# An antibody interface on HxlR

The starting design is an antibody Fv whose heavy and light variable domains sit together on a largely helical surface of HxlR, a transcriptional activator from *Bacillus subtilis*. All structures and binding effects described here are predicted by computation, and none has been measured experimentally.

Target sequence: MSRMDDKRFNCEKELTLAVIGGKWKMLILWHLGKEGTKRFNELKTLIPDITQKILVNQLRELEQDMIVHREVYPVVPPKVEYSLTPHGESLMPILEAMYEWGKGYMELIDIDKNVMKESL

Starting design: VH: QVQLVQSGAEVKKPGASVKVSCKASGYTFNNELIHWVRQAPGQGLEWMGRIIVIRGKTKYAPRLQDRVTMTRDTSTSTVYMELSSLRSEDTAVYYCARKEGYRGDYWGQGTTVTVSS VL: DVVMTQSPLSLPVTLGQPASISCKSSQSVQYDGYGSELNWFQQRPGQSPRRLIYEASKRDSGVPDRFSGSGSGTDFTLKISRVEAEDVGVYYCMQKQNFPATFGQGTRLEIK

Here is the predicted structure of the unmutated complex.
């Protein structure tokens, strides 16, 4: 069952935005790509403005889209880790290009980095 | 094949002003930031300021802010750097530079300005 | 202003041998959690400067892969894995994180 069933798109780029778009998913993917496997609370610490409920929902959607892998280890207490799938890893060059383009665009329009809420 | 071609060498006396031009050839002039960097003889590089071409908006290094003015003429694809109240320590090669998109750079050939009494 | 300190200032190297240039900033030039606004420039004799490395470690288009940059925060390194004759010149680090942009003093690379 794809989250994209029953959806229509004007182009393939719009589909990509449906996968990575919104306020939080690119931040989650960036941290997982740059730092590797994380536990839920580590991601929450890296993105302090996200609520626990929203982070759960974002990770669930990313897992359903086959971008993030959730691994549960059979230990006591249970250990849950999140990482990028091979499909998720393939998005990192795209996110890097968006990052570089955005930095150049900030210079062109003369806006200060402080408008970014980043801990990227 | 973008090129930045600068005006010729200048000899000036202390207290005078100099205006160096930097003309872009090729296409994509108006979407650029043009930086100015100078290099005194036998010395390193000093960033002087930059101009956002389409807007004419400038930022200058604080050490030079009260003496430097950068302008542009979009109809001729040219930017200008004017330095006033010249001193002997302003003797340098003056470069204009731009990026090609967000990753590459292009530099003018340099303009030698000599300030001597 | 952020002071950029390079070492060594003079670097004689035998052809085919590695070279390493250090650049230290007086304050952090970190842009975000992962990137630094630190560039490396090469100026060959009689030529205008040319950017080699941006964001501490990213090579500009057309720059040979024998050039590599590393470091973060305040400590950065440019390495040339095998020095060639065309590498002779002066190398500058530059930060653009903290206004105004500032350069190091330069490192003159020479073939001995």
């Amino acid at each position: 069952m794809s989250r994209m069933d029953d959806k229509r798109f004007n182009c393939e780029k719009e589909l990509t935005l449906a996968v990575i778009g919104g306020k939080w998913k690119m931040l989650i993917l960036w941290h997982l790509g740059k730092e590797g496997t994380k536990r839920f609370n580590e991601l929450k610490t890296l993105i302090p403005d996200i609520t626990q409920k929203i982070l759960v929902n974002q990770l669930r959607e990313l897992e359903q889209d086959m971008i993030v892998h959730r691994e549960v280890y059979p230990v006591v207490p249970p250990k849950v880790e999140y990482s990028l799938t091979p499909h998720g890893e393939s998005l990192m060059p795209i996110l890097e290009a968006m990052y570089e383009w955005g930095k150049g665009y900030m210079e062109l329009i003369d806006i200060d980095k402080n408008v970014m809420k980043e801990s990227l | 094949q973008v090129q930045l071609v600068q005006s010729g060498a200048e000899v000036k006396k202390p207290g005078a002003s100099v205006k160096v031009s930097c003309k872009a050839s090729g296409y994509t002039f108006n979407n650029e930031l043009i930086h100015w960097v100078r290099q005194a003889p036998g010395q390193g590089l000093e960033w002087m300021g930059r101009i956002i071409v389409i807007r004419g908006k400038t930022k200058y290094a604080p050490r030079l802010q009260d003496r430097v003015t950068m302008t542009r003429d979009t109809s001729t694809s040219t930017v200008y750097m004017e330095l006033s109240s010249l001193r002997s320590e302003d003797t340098a090669v003056y470069y204009c530079a731009r990026k090609e998109g967000y990753r590459g750079d292009y530099w003018g050939q340099g303009t030698t300005v000599t300030v001597s009494s | 202003d952020v002071v950029m300190t390079q070492s060594p200032l003079s670097l004689p190297v035998t052809l085919g041998q590695p070279a390493s240039i250090s650049c230290k900033s007086s304050q952090s030039v970190q842009y975000d959690g992962y990137g630094s606004e630190l560039n490396w420039f090469q100026q060959r004799p009689g030529q205008s400067p040319r950017r080699l490395i941006y964001e501490a470690s990213k090579r500009d288009s057309g720059v040979p892969d024998r050039f590599s940059g590393s470091g973060s925060g305040t400590d950065f390194t440019l390495k040339i894995s095998r020095v060639e004759a065309e590498d002779v010149g002066v190398y500058y680090c530059m930060q653009k994180q903290n206004f105004p942009a500032t350069f190091g003093q330069g490192t003159r690379l020479e073939i001995k």

Residues are numbered sequentially along each chain, without an antibody numbering scheme.

The heavy chain covers the end of a target helix and the loop beyond it. Heavy Arg50 and Lys57 form salt bridges with target Asp110, heavy Ile52 rests against target Leu108 and Asp110, and heavy Lys99 pairs with target Glu107. The light chain supplies charged partners for target Glu96, Glu100, Lys103 and Glu107. Its first binding loop, CDR-L1, lays light Tyr31 against target Tyr99, Lys103 and Lys113, and light Tyr34 against target Trp30, His31, Lys34 and Glu35.

Each trial modifies the working design, meaning the best variant so far, and is judged against it.

## CDR-L1 and its surroundings

Trial 1 combines light D32N, E37L, K96D and Q97L, and is predicted to impair binding severely. In the starting design, light Asp32 hydrogen-bonds to target Tyr99, while light Glu37 and Lys96 pair with target Lys103 and Glu107, respectively. Leucine cannot keep the first salt bridge, and aspartate reverses the binder's charge at the second. Losing both could explain the result, but the variant cannot be placed reliably on the target, so its new contacts are unknown.

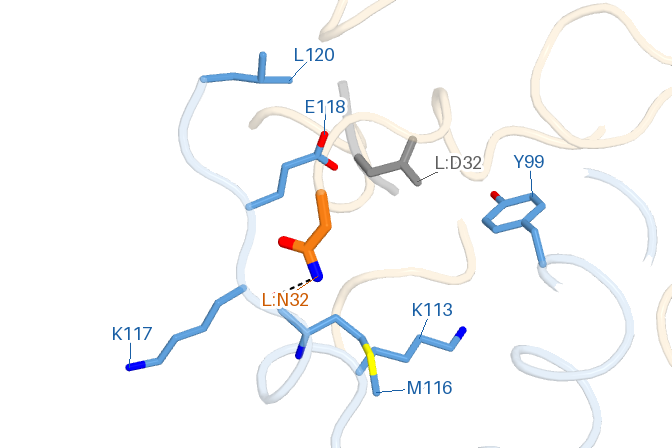
Light D32N is shown with target residues including Tyr99, Lys113 and Met116, with the old side chain gray, the new one orange and the target blue. Throughout, dashed lines are the polar contacts of just the one model drawn; the text goes by what most predictions agree on, which may be fewer bonds.

In trial 2, light Y31W, D32M, Y34L and E37Y are also predicted to impair binding greatly. Leucine lacks the ring of light Tyr34 and the hydroxyl suited to its hydrogen bonds with target His31 and Glu35. The acidic partners of target Tyr99 and Lys103 disappear too, and a larger ring must fit at light position 31. With no dependable model of this complex, the damage cannot be apportioned.

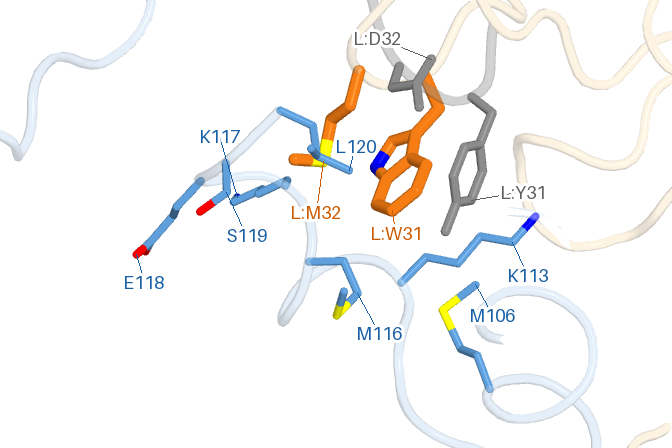
Light D32M and Y31W appear with target Met106, Lys113 and the stretch from Met116 to Leu120.

Trial 3 makes light G33M, Y34M and E37Y, and a large impairment of binding is again predicted. Light Gly33 has no persistent contact to lose, but the other substitutions remove the ring beside target His31 and a charge paired with target Lys103. The binding geometry is uncertain, though the overlap with trial 2 casts suspicion on light positions 34 and 37.

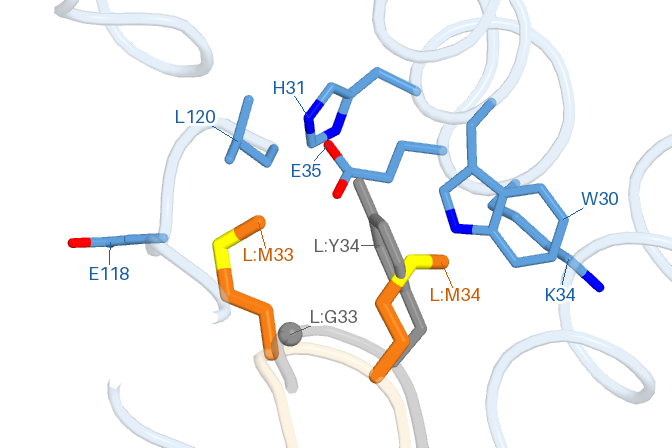
Light Y34M and G33M are drawn with target residues including Trp30, His31, Lys34 and Glu35.

Trial 4, with light G33R, E37D and Q97L, is predicted to improve binding. Light Arg33 forms a salt bridge with target Glu35 and leans against target Leu46, a pairing that suits arginine's charged tip and long hydrocarbon stem. The shorter light Asp37 gives up the bridge to target Lys103, and light Leu97, like the glutamine before it, only grazes target Lys113. Arginine is the likeliest source of the gain, although it is not tested alone. All three substitutions enter the working design.

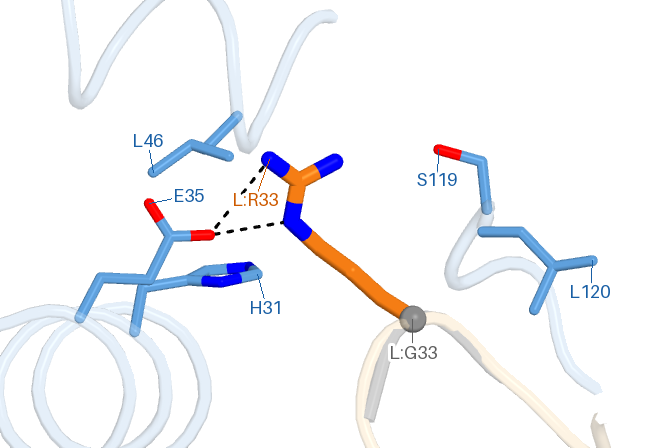
Light G33R is shown with target His31, Glu35, Leu46, Ser119 and Leu120.

Heavy L33V joins light D32N and G35S in trial 5, and predicted binding improves. Light Asn32 keeps the hydrogen bond to target Tyr99, while light Ser35 adds one where glycine had little contact. Light Glu55 now bonds to the same tyrosine. Heavy Val33 stays against target Glu107 and also meets target Leu108. Target Glu107 gains a hydrogen bond from heavy His35 but loses its bridge to light Lys96. The fuller polar network around target Tyr99 plausibly contributes, and the whole set is carried forward.

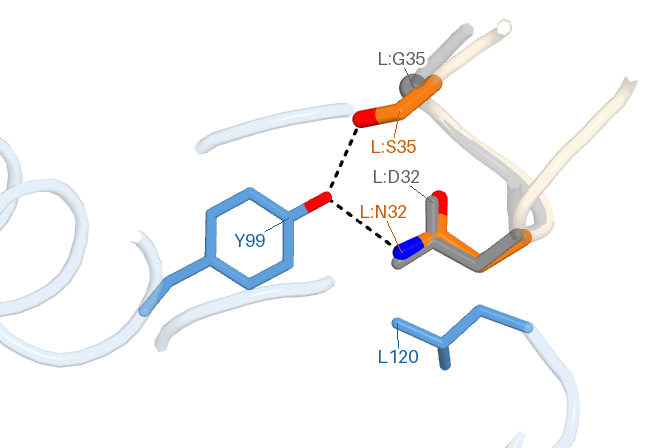
Light D32N and G35S appear with target Tyr99 and Leu120.

## The light-chain face and the rim of the site

Trial 6 introduces heavy N31L with light Y34S and Y54R, and is predicted to impair binding. The small light Ser34 reaches only target Lys34, forfeiting the tyrosine's broad contact and hydrogen bonds. Light Arg54 trades a hydrogen bond and packing with target Glu100 for a salt bridge, while several like charges draw together elsewhere. Heavy position 31 remains marginal. The new bridge apparently cannot offset the losses.

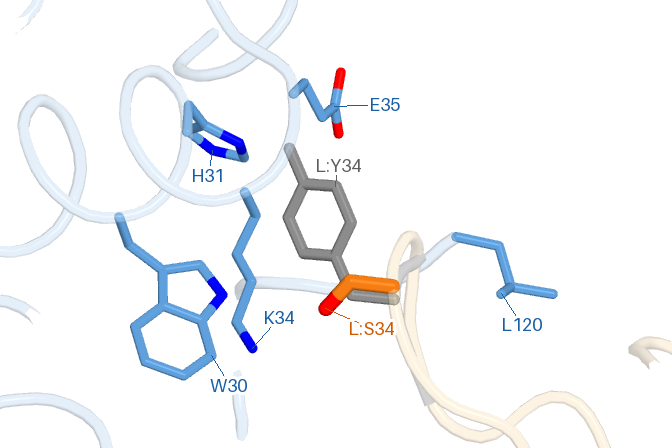
Light Y34S is drawn with target Trp30, His31, Lys34, Glu35 and Leu120.

With light Q30W, Y34E and K58H, trial 7 is predicted to impair binding sharply. Glutamate at light position 34 would bring a negative charge toward target Glu35. Histidine, mostly neutral at physiological pH, is a poor replacement for light Lys58 in its salt bridges with target Glu96 and Glu100. Both explanations rest on the old contacts, since the variant adopts no trustworthy arrangement on the target.

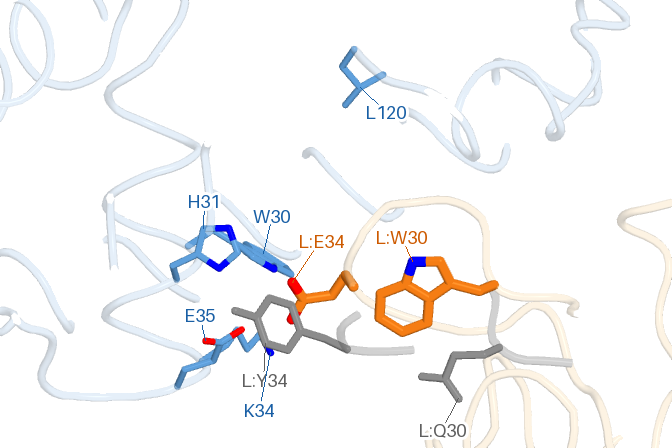
Light Y34E and Q30W are shown with target Trp30, His31, Lys34, Glu35 and Leu120.

Trial 8 combines heavy N31G with light Q30R, K96D and A101F, and is predicted to improve binding. Direct contacts explain little: light Arg30 brushes target Leu120, heavy Gly31 skims target Leu108, and the other two make no lasting contact. The benefit may be indirect, because light Asp37 now pairs with target Lys103 and light Leu97 settles against target Lys113. Context matters for light K96D, which removes a salt bridge in trial 1 but has none to break here. All four substitutions are retained.

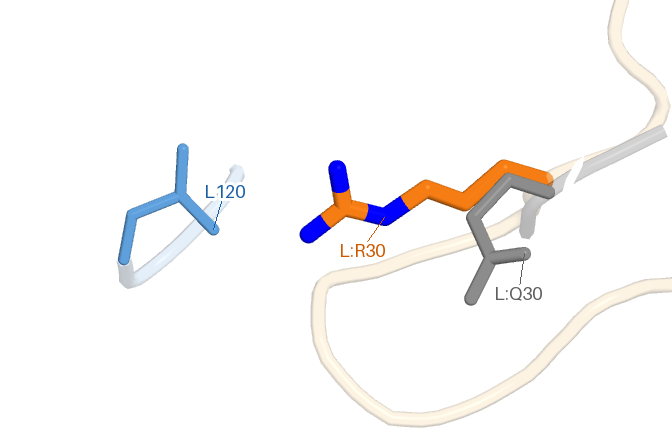
Light Q30R appears beside target Leu120.

In trial 9, heavy G31L and I34M with light N98Q leave predicted binding essentially unchanged. The old residues touch the target lightly at most, and their replacements make no sustained contact. New hydrogen bonds from light Asn32 and Arg33 to the target's tail may balance the lost packing between light Leu97 and target Lys113. The working design stays as it is.

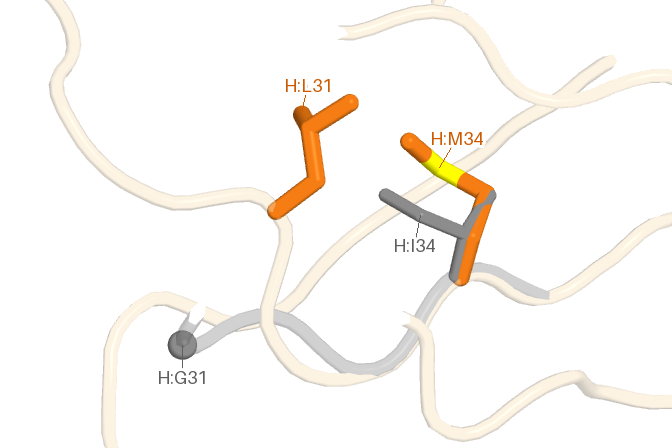
Heavy G31L and I34M are shown with the old binder overlaid on the new pose and no target residue near enough to draw.

## Around target Glu35, Lys103 and Lys113

Trial 10 makes heavy V33L and light V29L, R33T and D37E, a set predicted to impair binding. Short, neutral light Thr33 loses the arginine's bridge to target Glu35 and its contact with target Leu46. Light Glu37 reaches both target Lys103 and Lys113, but the latter now lies near the like charge of heavy Lys99 and parts from light Leu97. Light Lys58 also loses target Glu100. The two new leucines leave their own contacts unchanged, so the altered charge pairing seems the likelier cause.

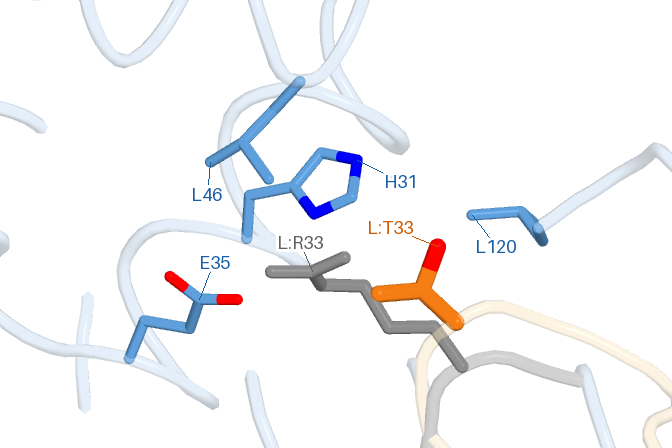
Light R33T is drawn with target His31, Glu35, Leu46 and Leu120.

Heavy E32Y accompanies light R33T and D37E in trial 11, and binding is predicted to suffer. Light Thr33 hydrogen-bonds to target Glu118 instead of engaging target Glu35 and Leu46, and light Glu37 again bridges both lysines. Heavy Tyr32 only grazes target Leu108. Light Arg30 gains contacts with target Glu118 and Leu120, but bonds to this possibly flexible tail appear to be poor compensation.

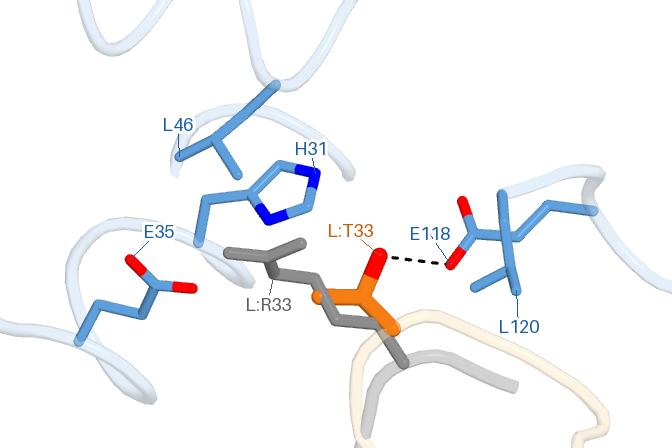
Light R33T is shown with target His31, Glu35, Leu46, Glu118 and Leu120.

Trial 12, comprising heavy K57R and Y102H with light D37W, is predicted to impair binding. Heavy Arg57 preserves the bridge to target Asp110, but heavy His102 loses the tyrosine's contact with target Glu100 and Lys103. Light Trp37 lies against target Lys103 and Lys113 without offering a countercharge, and light Tyr31 loses its packing with target Tyr99 and Lys103, perhaps through crowding. Either new ring could be responsible.

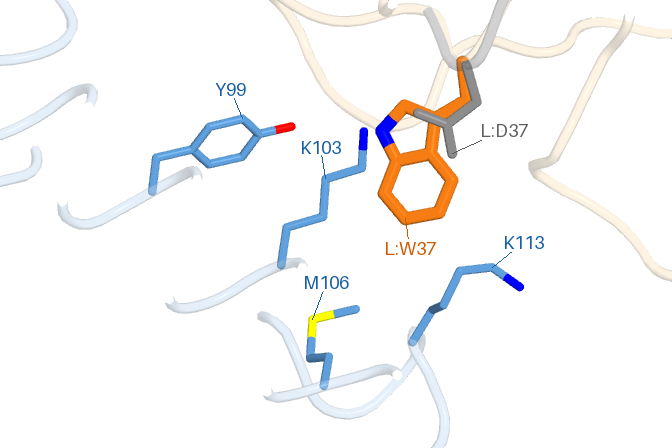
Light D37W appears with target Tyr99, Lys103, Met106 and Lys113.

For trial 13, heavy G31L with light R33T and Y34F, the prediction is severely impaired binding. Light Phe34 still covers the tyrosine's patch but cannot hydrogen-bond to target His31 or Glu35. Light Thr33 bonds to the backbone of the target's tail, and heavy Leu31 stays peripheral. Target Glu35 thus loses both light-chain polar partners, which may explain why the penalty exceeds those of trials 10 and 11.

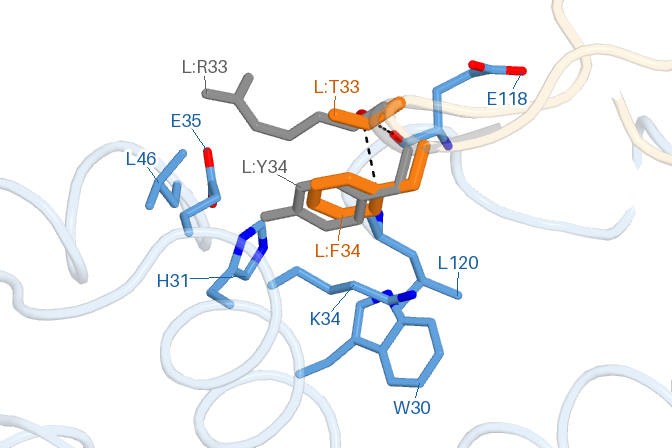
Light Y34F and R33T are drawn with target residues including Trp30, His31, Lys34, Glu35 and Leu46.

Trial 14 joins heavy G31L and V33L to light R33T and D37E, and is predicted to impair binding. Light Thr33 rests against target His31, heavy Leu33 adds contact with target Leu108, and light Glu37 gains target Lys113. These additions seem insufficient to replace the arginine's contacts, and heavy Lys99 again sits near the like charge of target Lys113.

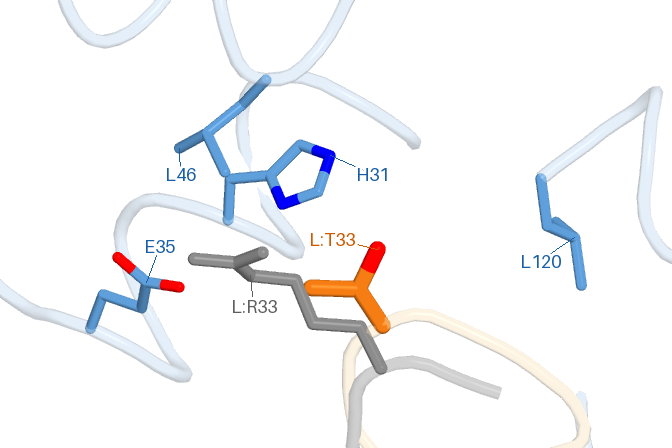
Light R33T appears with target His31, Glu35, Leu46 and Leu120.

In trial 15, heavy G31L with light R33T and N98Q is predicted to impair binding. Light Thr33 makes only glancing contact with target Glu35 and Glu118, and the other substituted positions remain peripheral. Those two substitutions also occur in the neutral trial 9, and light Asp37 is intact, so losing the arginine is the most probable cause. The milder outcome than in trial 13 also suggests that the hydroxyl of light Tyr34 matters.

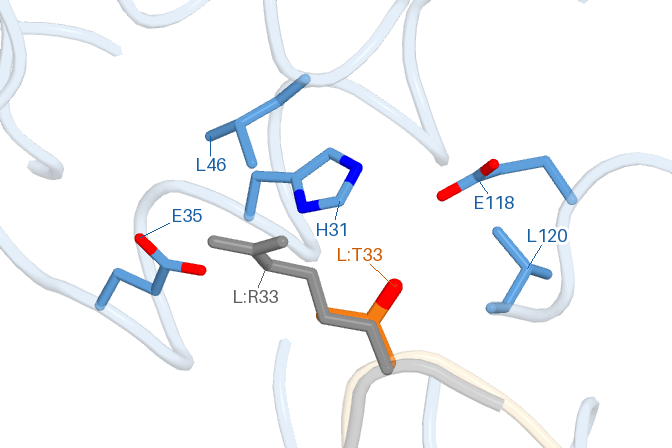
Light R33T is shown among target His31, Glu35, Leu46, Glu118 and Leu120.

## The interface as a whole

The working design from trial 8 ranks highest and is predicted to bind far better than the starting design. It carries heavy N31G and L33V, together with light Q30R, D32N, G33R, G35S, E37D, K96D, Q97L and A101F.

Final design: VH: QVQLVQSGAEVKKPGASVKVSCKASGYTFNGEVIHWVRQAPGQGLEWMGRIIVIRGKTKYAPRLQDRVTMTRDTSTSTVYMELSSLRSEDTAVYYCARKEGYRGDYWGQGTTVTVSS VL: DVVMTQSPLSLPVTLGQPASISCKSSQSVRYNRYSSDLNWFQQRPGQSPRRLIYEASKRDSGVPDRFSGSGSGTDFTLKISRVEAEDVGVYYCMQDLNFPFTFGQGTRLEIK

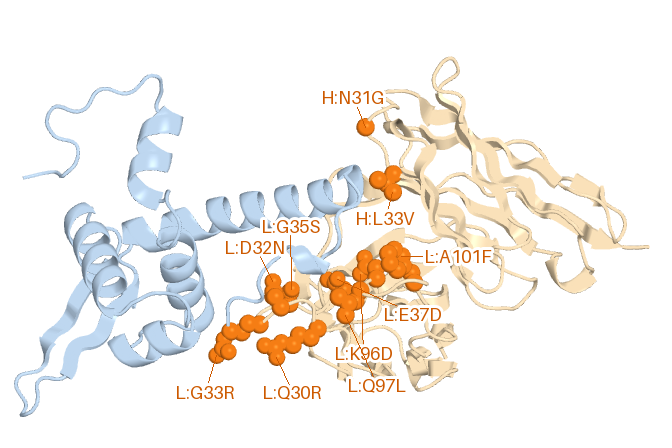
The whole final complex is shown with the target pale blue, the binder pale orange and the side chains that differ from the start as orange spheres.

The predictions favor a binder that combines packing with polar partners around target His31 and Glu35: tyrosine at light position 34 and a long, positive arginine at light 33. Around target Tyr99 and Lys103, the favored design has an aromatic residue at light 31, a small hydrogen-bonding serine at light 35, and acids at light 37 and 55. Light Tyr54, heavy Tyr102 and light Leu97 supply further packing.

The target's acidic residues are met by positive charges: light Lys58 for target Glu96 and Glu100, heavy Lys99 for target Glu107, and heavy Arg50 and Lys57 for target Asp110, with nonpolar heavy Val33 and Ile52 alongside. Their individual contributions are not isolated. The predictions argue against removing the ring or hydroxyl of light Tyr34, placing bulky uncharged residues at light 37, and trading the salt bridge with target Glu35 for contacts with the target's tail.